The binder covers a surface of the UspA domain protein from Actinomycetes where a helix lies beside a largely hydrophobic strand and a glycine-rich loop. The binder is a 79-residue miniprotein. All structures and outcomes here are computed, with nothing measured in the laboratory.

Target: MAAKRIVVGVDGSEESKRALRWAARQAQLVGAELELITAWDIPVTFGVPVYADDVDLADAARQVLQETVAEVLGERPAVPVRPTVVQGQPARALVEASKDAELLVVGSRGRGGIVGALLGSTSDYCIRHAKCPIVVLHGDRDA

Starting design, and initial running best: QNEDYEEIIIARQEDDIDIGAYEVGDSLIILAYDPKTGKSMELEKVTNEKDRVKKIIYYIKNFEKYVKEFEEYLEEEEQ

Modelled complex:
Amino acid sequence: MAAKRIVVGVDGSEESKRALRWAARQAQLVGAELELITAWDIPVTFGVPVYADDVDLADAARQVLQETVAEVLGERPAVPVRPTVVQGQPARALVEASKDAELLVVGSRGRGGIVGALLGSTSDYCIRHAKCPIVVLHGDRDA
Amino acid sequence: QNEDYEEIIIARQEDDIDIGAYEVGDSLIILAYDPKTGKSMELEKVTNEKDRVKKIIYYIKNFEKYVKEFEEYLEEEEQ
Repeated sequence: MAAKRIVVGVDGSEESKRALRWAARQAQLVGAELELITAWDIPVTFGVPVYADDVDLADAARQVLQETVAEVLGERPAVPVRPTVVQGQPARALVEASKDAELLVVGSRGRGGIVGALLGSTSDYCIRHAKCPIVVLHGDRDA
Repeated sequence: QNEDYEEIIIARQEDDIDIGAYEVGDSLIILAYDPKTGKSMELEKVTNEKDRVKKIIYYIKNFEKYVKEFEEYLEEEEQ
């Protein structure tokens, strides 16, 4: 019997916080652990990095992840949480993480409801390529 | 203040048909939906919170079956 794992993408946006909150509740109900994926990459222009060498992009991503966990889940989450910081495009990191996951959860900005929903590029890519079932949370609750 | 809370569960999309879900109160409504026509067919109302993930996974894994049922439903409505 394999342990259940729910993967959720976190980028500090309000939609990712909604996804995390929802995923944490589901993980608690089904006895799963959470893996939180935050991705970072080096911006380039004409093949040359445009970012200063004295800025640690991985550490910045880790800080966003830490702050998001504290804000959404508190200091003592009710489920096991595994934060993971990955270099690369967010959508590809999420798809890779989904290979052995029970569920992938992502947030998406857009109009509420299923009718007429427009997905962001990350969620659209994940829907097309995920290696496990995917949930996209799309709406403006309390907005 | 109204709670206009909607969760969209996008299974694997075929060209014209989605399987989605949204919350109303304490229930999760799972449905098939055709975005081109706006027509829909409710597949299940899940009232037990502990069953939500299992039901979501079930419908995602059985996506093609329920797309076919929806297409048949649409054909019957046109008669």

The first variant puts methionine in place of the binder's Ile9, Ala21 and Tyr33. Ile9 grazes the target's strand at Ile134 to Val136, Ala21 brushes target Ile114, and Tyr33 rests on target Ile114 and Val115. The variant scores below the start, and the model cannot place it reliably. Flexible methionine may cover the target's loop less well than a flat ring.

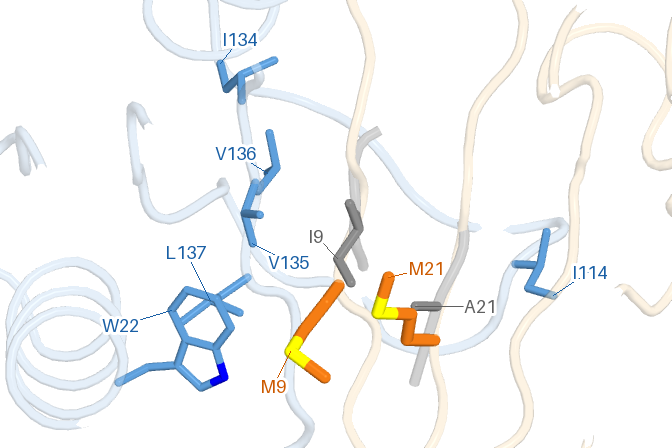
Methionine in place of binder Ile9 and Ala21, near target Ile114 and Val135, with old side chains gray, new ones orange and target residues blue. These views use one predicted model apiece and draw its polar contacts as dashes; the description keeps to bonds found in a majority of the models.

Next come phenylalanine in place of binder Tyr5 and Tyr33, and glutamate in place of Arg52. Tyr5 and Arg52 lightly touch target Arg141 and Gln26, respectively. The predicted effect is negative, with no dependable pose. Phenylalanine keeps the ring at 33, so a lost hydroxyl or the reversed charge may be responsible.

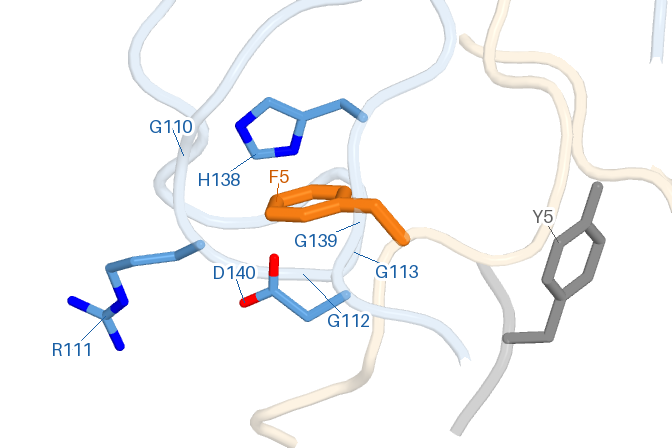
Phenylalanine in place of binder Tyr5, overlaid on the earlier pose, near target Gly113 and His138.

Another variant has lysine in place of binder Ile8, which skims target Ile114 and Val135 to Leu137, and leucine in place of Ile10, which skims Ile134. It is less likely to bind, by the model, and its position is uncertain. Lysine's charge may be unwelcome here, though neither mutation is tested alone.

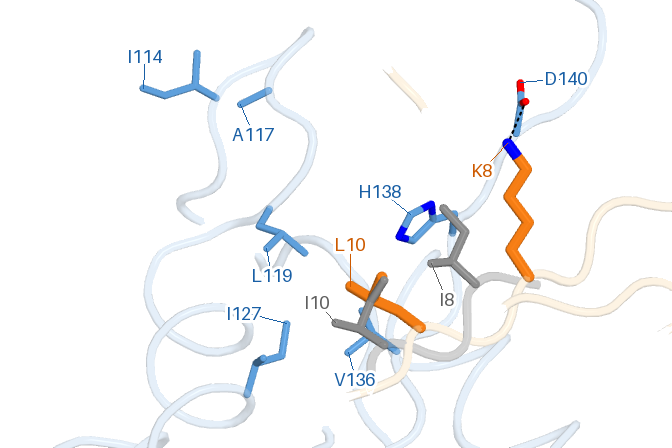
Lysine and leucine in place of binder Ile8 and Ile10, near target Ile114, Leu119 and Val136.

Aspartate in place of binder Glu3, which just reaches target Arg141, is paired with arginine in place of Ile56, which sits against target Trp22 and Val135. The pair is predicted to impair binding, and no clear complex emerges. Burying a charge between these nonpolar side chains would plausibly be costly.

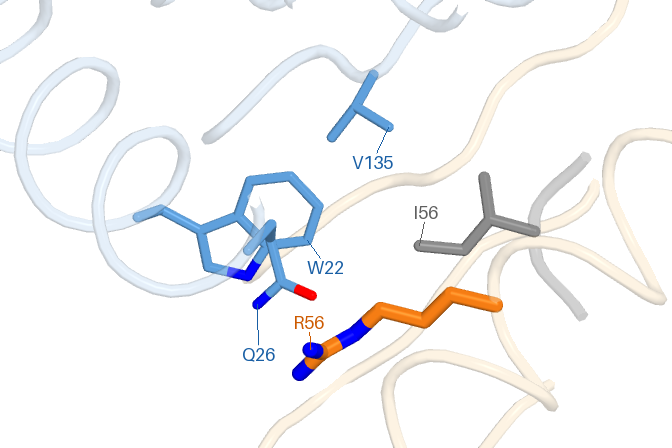
Arginine in place of binder Ile56, near target Trp22, Gln26 and Val135.

The binder's first strand then takes tyrosine in place of Glu7 and arginine in place of Ile9. The old residues make glancing contact with target Val136 to His138 and Ile134 to Val136, respectively. The calculation disfavors the variant and settles on no pose. As with methionine, a longer chain at 9 may fit poorly.

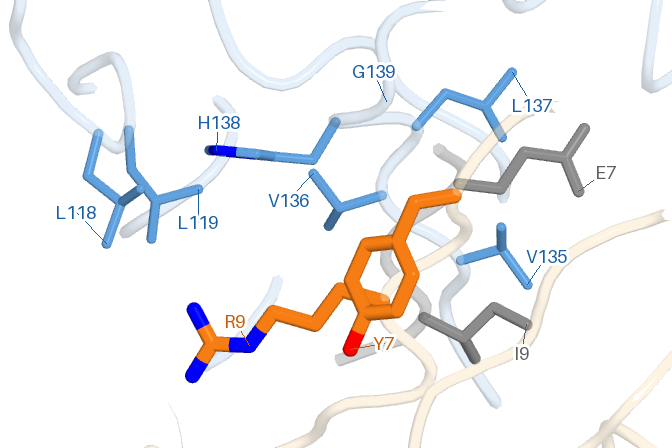
Tyrosine and arginine in place of binder Glu7 and Ile9, near target Val135 to His138.

The following variant has leucine in place of binder Ile8, glycine in place of Ala11 and tyrosine in place of Lys50. Ile8 touches the target only lightly, Ala11 has no lasting contact, and Lys50 brushes target Leu29 and Val30. It scores about level with the start, which remains the running best. Leu8 lies against target Trp22, Val135 and Leu137, Tyr50 against Leu29, and binder Ile9 against Leu119, yet this added packing brings no predicted gain.

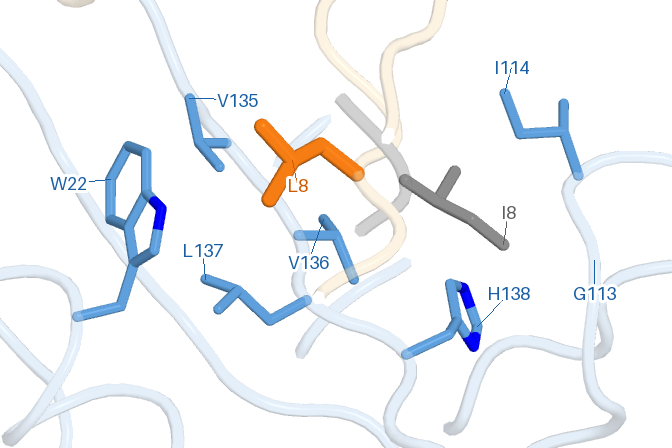
Leucine in place of binder Ile8, near target Trp22, Val135 and Leu137.

Aspartate in place of binder Glu6, which grazes target Arg18 and His138, now accompanies leucine in place of Ile10, beside target Ile134. The variant is predicted to improve binding and becomes the running best. Asp6 keeps the same light contacts, Leu10 also brushes target Val135, and binder Asp4 meets target Arg141. These small differences do not clearly explain the gain.

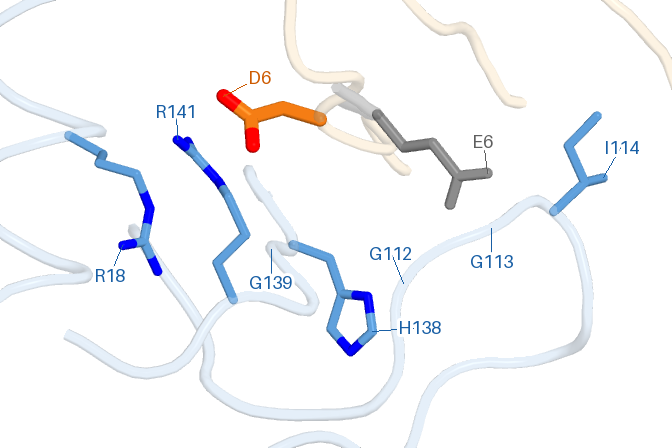
Aspartate in place of binder Glu6, near target Arg18, His138 and Arg141.

The binder's helix receives phenylalanine in place of Glu49, tryptophan in place of Arg52 and tyrosine in place of Ile57. Glu49 forms a salt bridge with target Arg25 and leans on Leu29, Arg52 grazes Gln26, and Ile57 lies against Glu102 and Pro133. The variant scores far below the running best and cannot be placed reliably. Phenylalanine cannot pair with Arg25, and the bulky rings may crowd the interface.

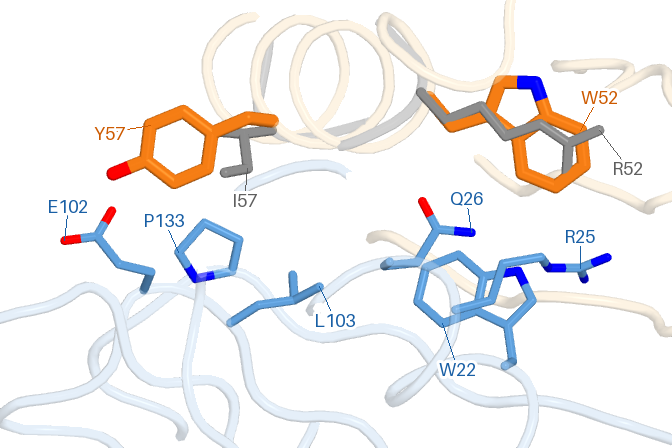
Tyrosine and tryptophan in place of binder Ile57 and Arg52, near target Gln26, Glu102 and Pro133.

In the running best, binder Ile8 nestles against target Trp22, Val135 and Leu137, while Lys61 just reaches Pro133. With glutamate in place of Ile8 and tyrosine in place of Lys61, the predicted effect is strongly negative. No dependable pose results. Glutamate would be a poor substitute in that nonpolar patch if the strand stayed put, although Tyr61 may also contribute.

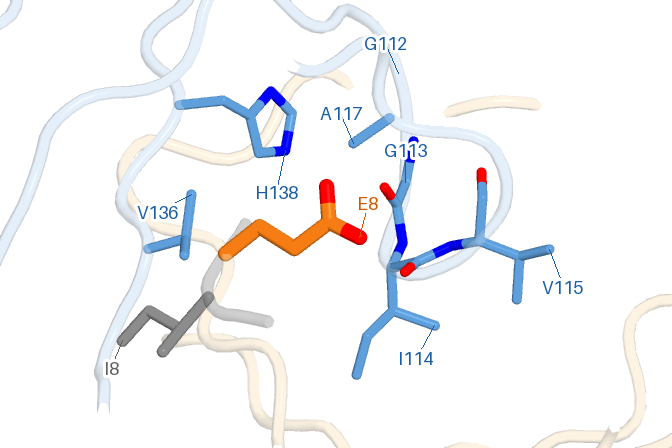
Glutamate in place of binder Ile8, near target Ile114, Val136 and His138.

Glutamate in place of binder Ile8 returns, with leucine in place of Ala11 and arginine in place of Gln13, neither of which holds a steady target contact. This variant is far more likely to bind, by the model, and all three mutations enter the running best.

The pose shifts. Glu8 now makes a backbone-to-backbone hydrogen bond with target His138 and touches Gly139, Leu11 covers target Val135, and Arg13 hydrogen-bonds to the backbone of target Ala117. Binder Ile9 meets Trp22, and Leu10 meets Leu119. Binder Glu7 leaves Gly113 and Ile114 for a salt bridge with Arg18, while Asp4 loses Arg141. The strand seems to have slid along the target, with Leu11 perhaps securing an alignment that keeps Glu8 clear of the nonpolar patch. The same mutation can thus fare very differently with different partners.

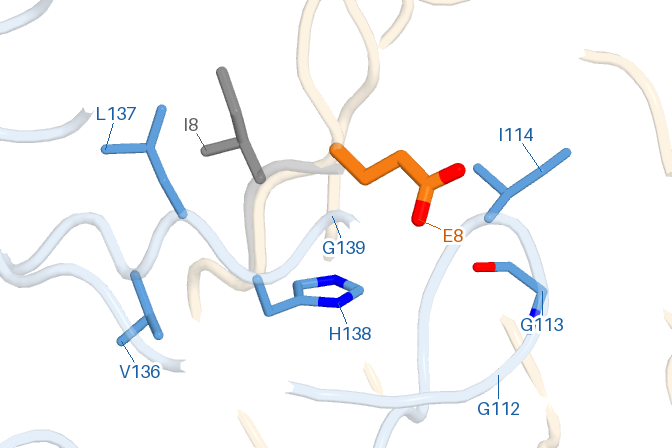
Glutamate in place of binder Ile8, near target Gly113, His138 and Gly139.

The next variant carries lysine in place of binder Glu8 and Glu23, and histidine in place of Leu31. Glu8 adjoins target His138, Glu23 hydrogen-bonds to target Trp22, and Leu31 has no persistent contact. The calculation strongly disfavors it and finds no clear pose. Lysine cannot accept the tryptophan's hydrogen bond, and the target's nearby arginines may repel it.

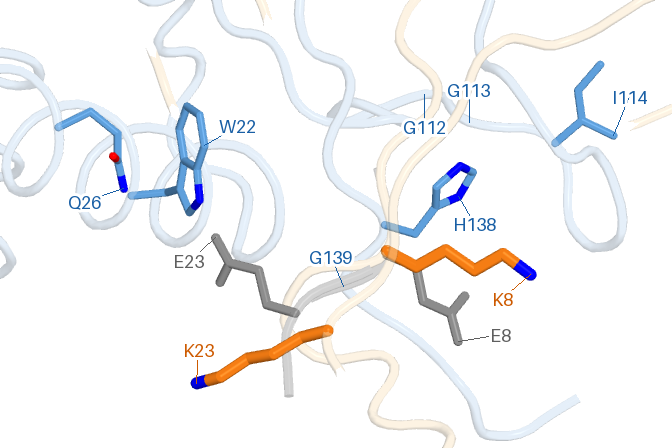
Lysine in place of binder Glu8 and Glu23, near target Trp22, His138 and Gly139.

Glutamine in place of binder Glu8, beside target His138 and Gly139, comes with isoleucine in place of Leu11, which covers target Val135. These mutations are predicted to impair binding severely, leaving the pose uncertain. Glutamine could make the same backbone bond, so the charge at 8, the branching at 11, or both probably matter.

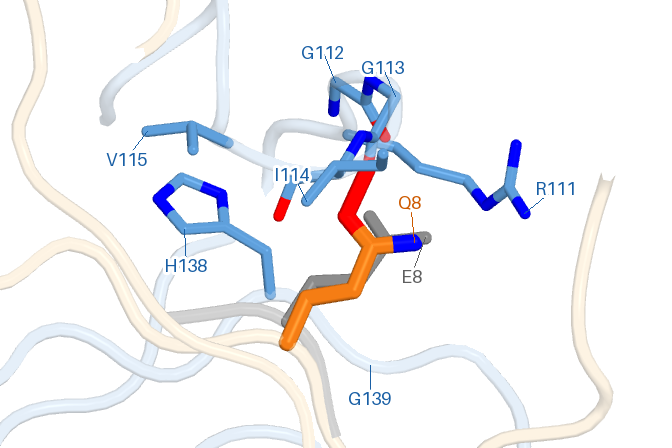
Glutamine in place of binder Glu8, near target Ile114, His138 and Gly139.

Binder Leu10 rests on target Leu119 and Ile127 and shares a backbone hydrogen bond with Val136. Alanine in place of Leu10 is combined with aspartate in place of Leu31, which lacks steady target contact, and leucine in place of Ile56, on target Trp22 and Val135. The variant scores far below the running best, without a reliable pose. Alanine may leave a hydrophobic gap, and aspartate could destabilize the binder's own sheet.

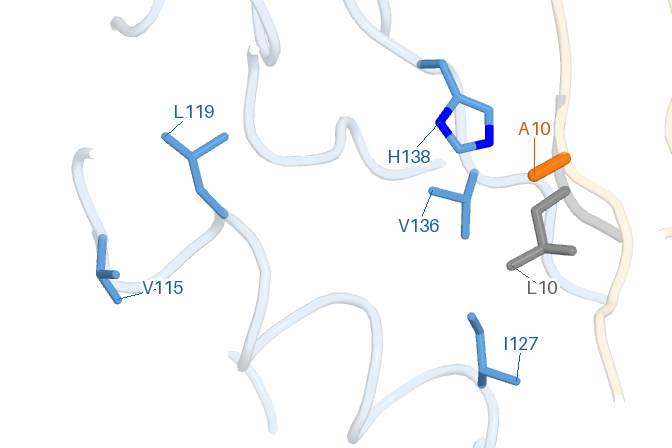
Alanine in place of binder Leu10, near target Leu119, Ile127 and Val136.

Another combination is histidine in place of binder Tyr22, lysine in place of Glu49 and valine in place of Ile60. Tyr22 has no steady contact, Glu49 pairs with target Arg25, and Ile60 sits on target Pro133. The predicted effect is negative. His22 gains no contact and Val60 keeps Pro133, while Lys49 retains Leu29 but loses the salt bridge, a likely cause. The contacts of binder Glu8 with Gly139 and Arg13 with Ala117 also disappear.

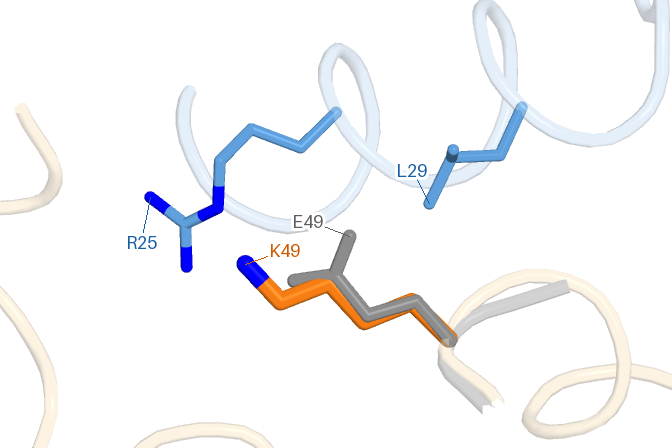
Lysine in place of binder Glu49, near target Arg25 and Leu29.

Valine in place of binder Ile60, on target Pro133, recurs with lysine in place of Arg12 and isoleucine in place of Pro35, which graze target Ile127 and Gly116, respectively. The calculation favors this variant, making it the running best. Val60 and Lys12 keep their predecessors' contacts, Ile35 has no steady partner, and binder Glu8 gains target Ile114. The contacts do not reveal which mutation helps.

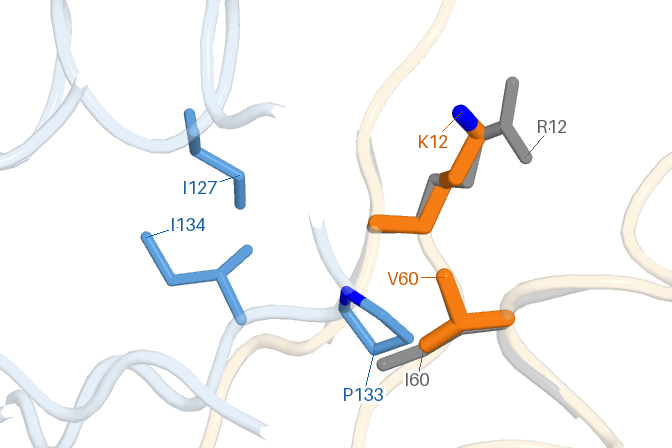
Valine and lysine in place of binder Ile60 and Arg12, near target Ile127, Pro133 and Ile134.

Tryptophan in place of binder Glu3, which brushes target Arg141, is tried with leucine in place of Ile56, on target Trp22 and Val135. The variant is less likely to bind, by the model. Trp3 finds no lasting partner, Leu56 keeps Trp22 but loses Val135, and binder Glu7 loses Leu137. New hydrogen bonds from binder Asp6 to Arg141 and Glu8 to Ile114 do not compensate. Isoleucine's shape may better span the patch.

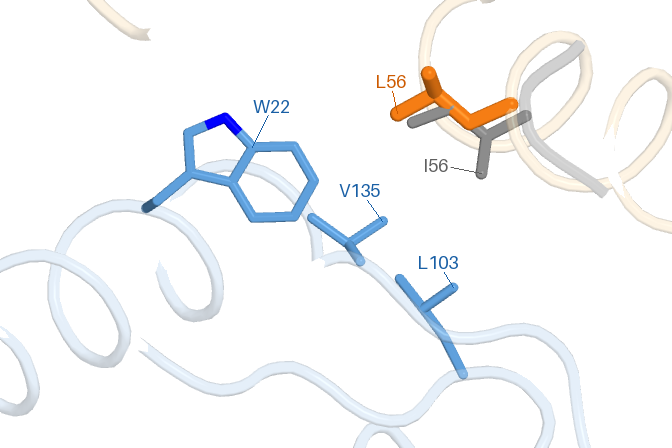
Leucine in place of binder Ile56, near target Trp22, Leu103 and Val135.

The best design overall carries Asp6, Glu8, Leu10, Leu11, Lys12, Arg13, Ile35 and Val60. It scores far above the start, with a confidently predicted interface.

Final design: QNEDYDEEILLKREDDIDIGAYEVGDSLIILAYDIKTGKSMELEKVTNEKDRVKKIIYYVKNFEKYVKEFEEYLEEEEQ

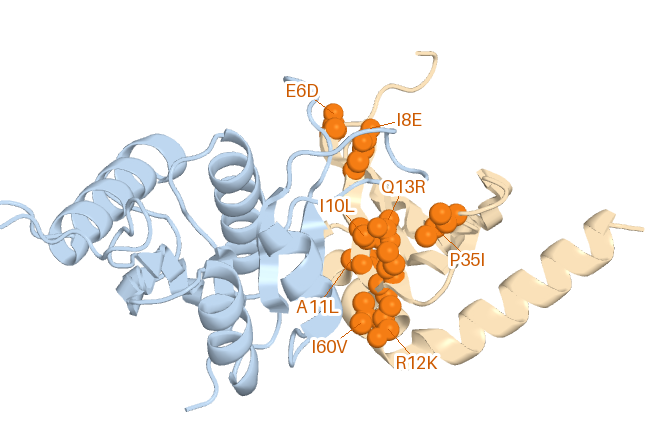
The final complex, with the target pale blue, the binder pale orange and side chains that differ from the start as orange spheres.

For this target, the predictions favor a binder strand paired through its backbone with target Val136 and His138. Its nonpolar side chains, Ile9, Leu10 and Leu11, cover the target's Trp22, Val135, Leu137, Leu119 and Ile127. Acidic Glu7 and Glu8 form salt bridges with target Arg18 and Arg141, while Arg13 bonds to the Ala117 backbone. Binder Glu23 accepts a hydrogen bond from Trp22, and tyrosines 5, 22 and 33 cover the loop around target Ile114 and Val115. On the binder's helix, the model favors an acid at 49 facing Arg25, and compact branched residues at 53, 56, 57 and 60 over the surface from Trp22 and Val30 to Pro133.

The calculations disfavor variants with lysine at 8 or 49, long chains at 9, alanine at 10, replacements for Tyr33 or Ile56, or several bulky rings on the helix. Because every variant combines mutations, these preferences are inferences about residues acting together.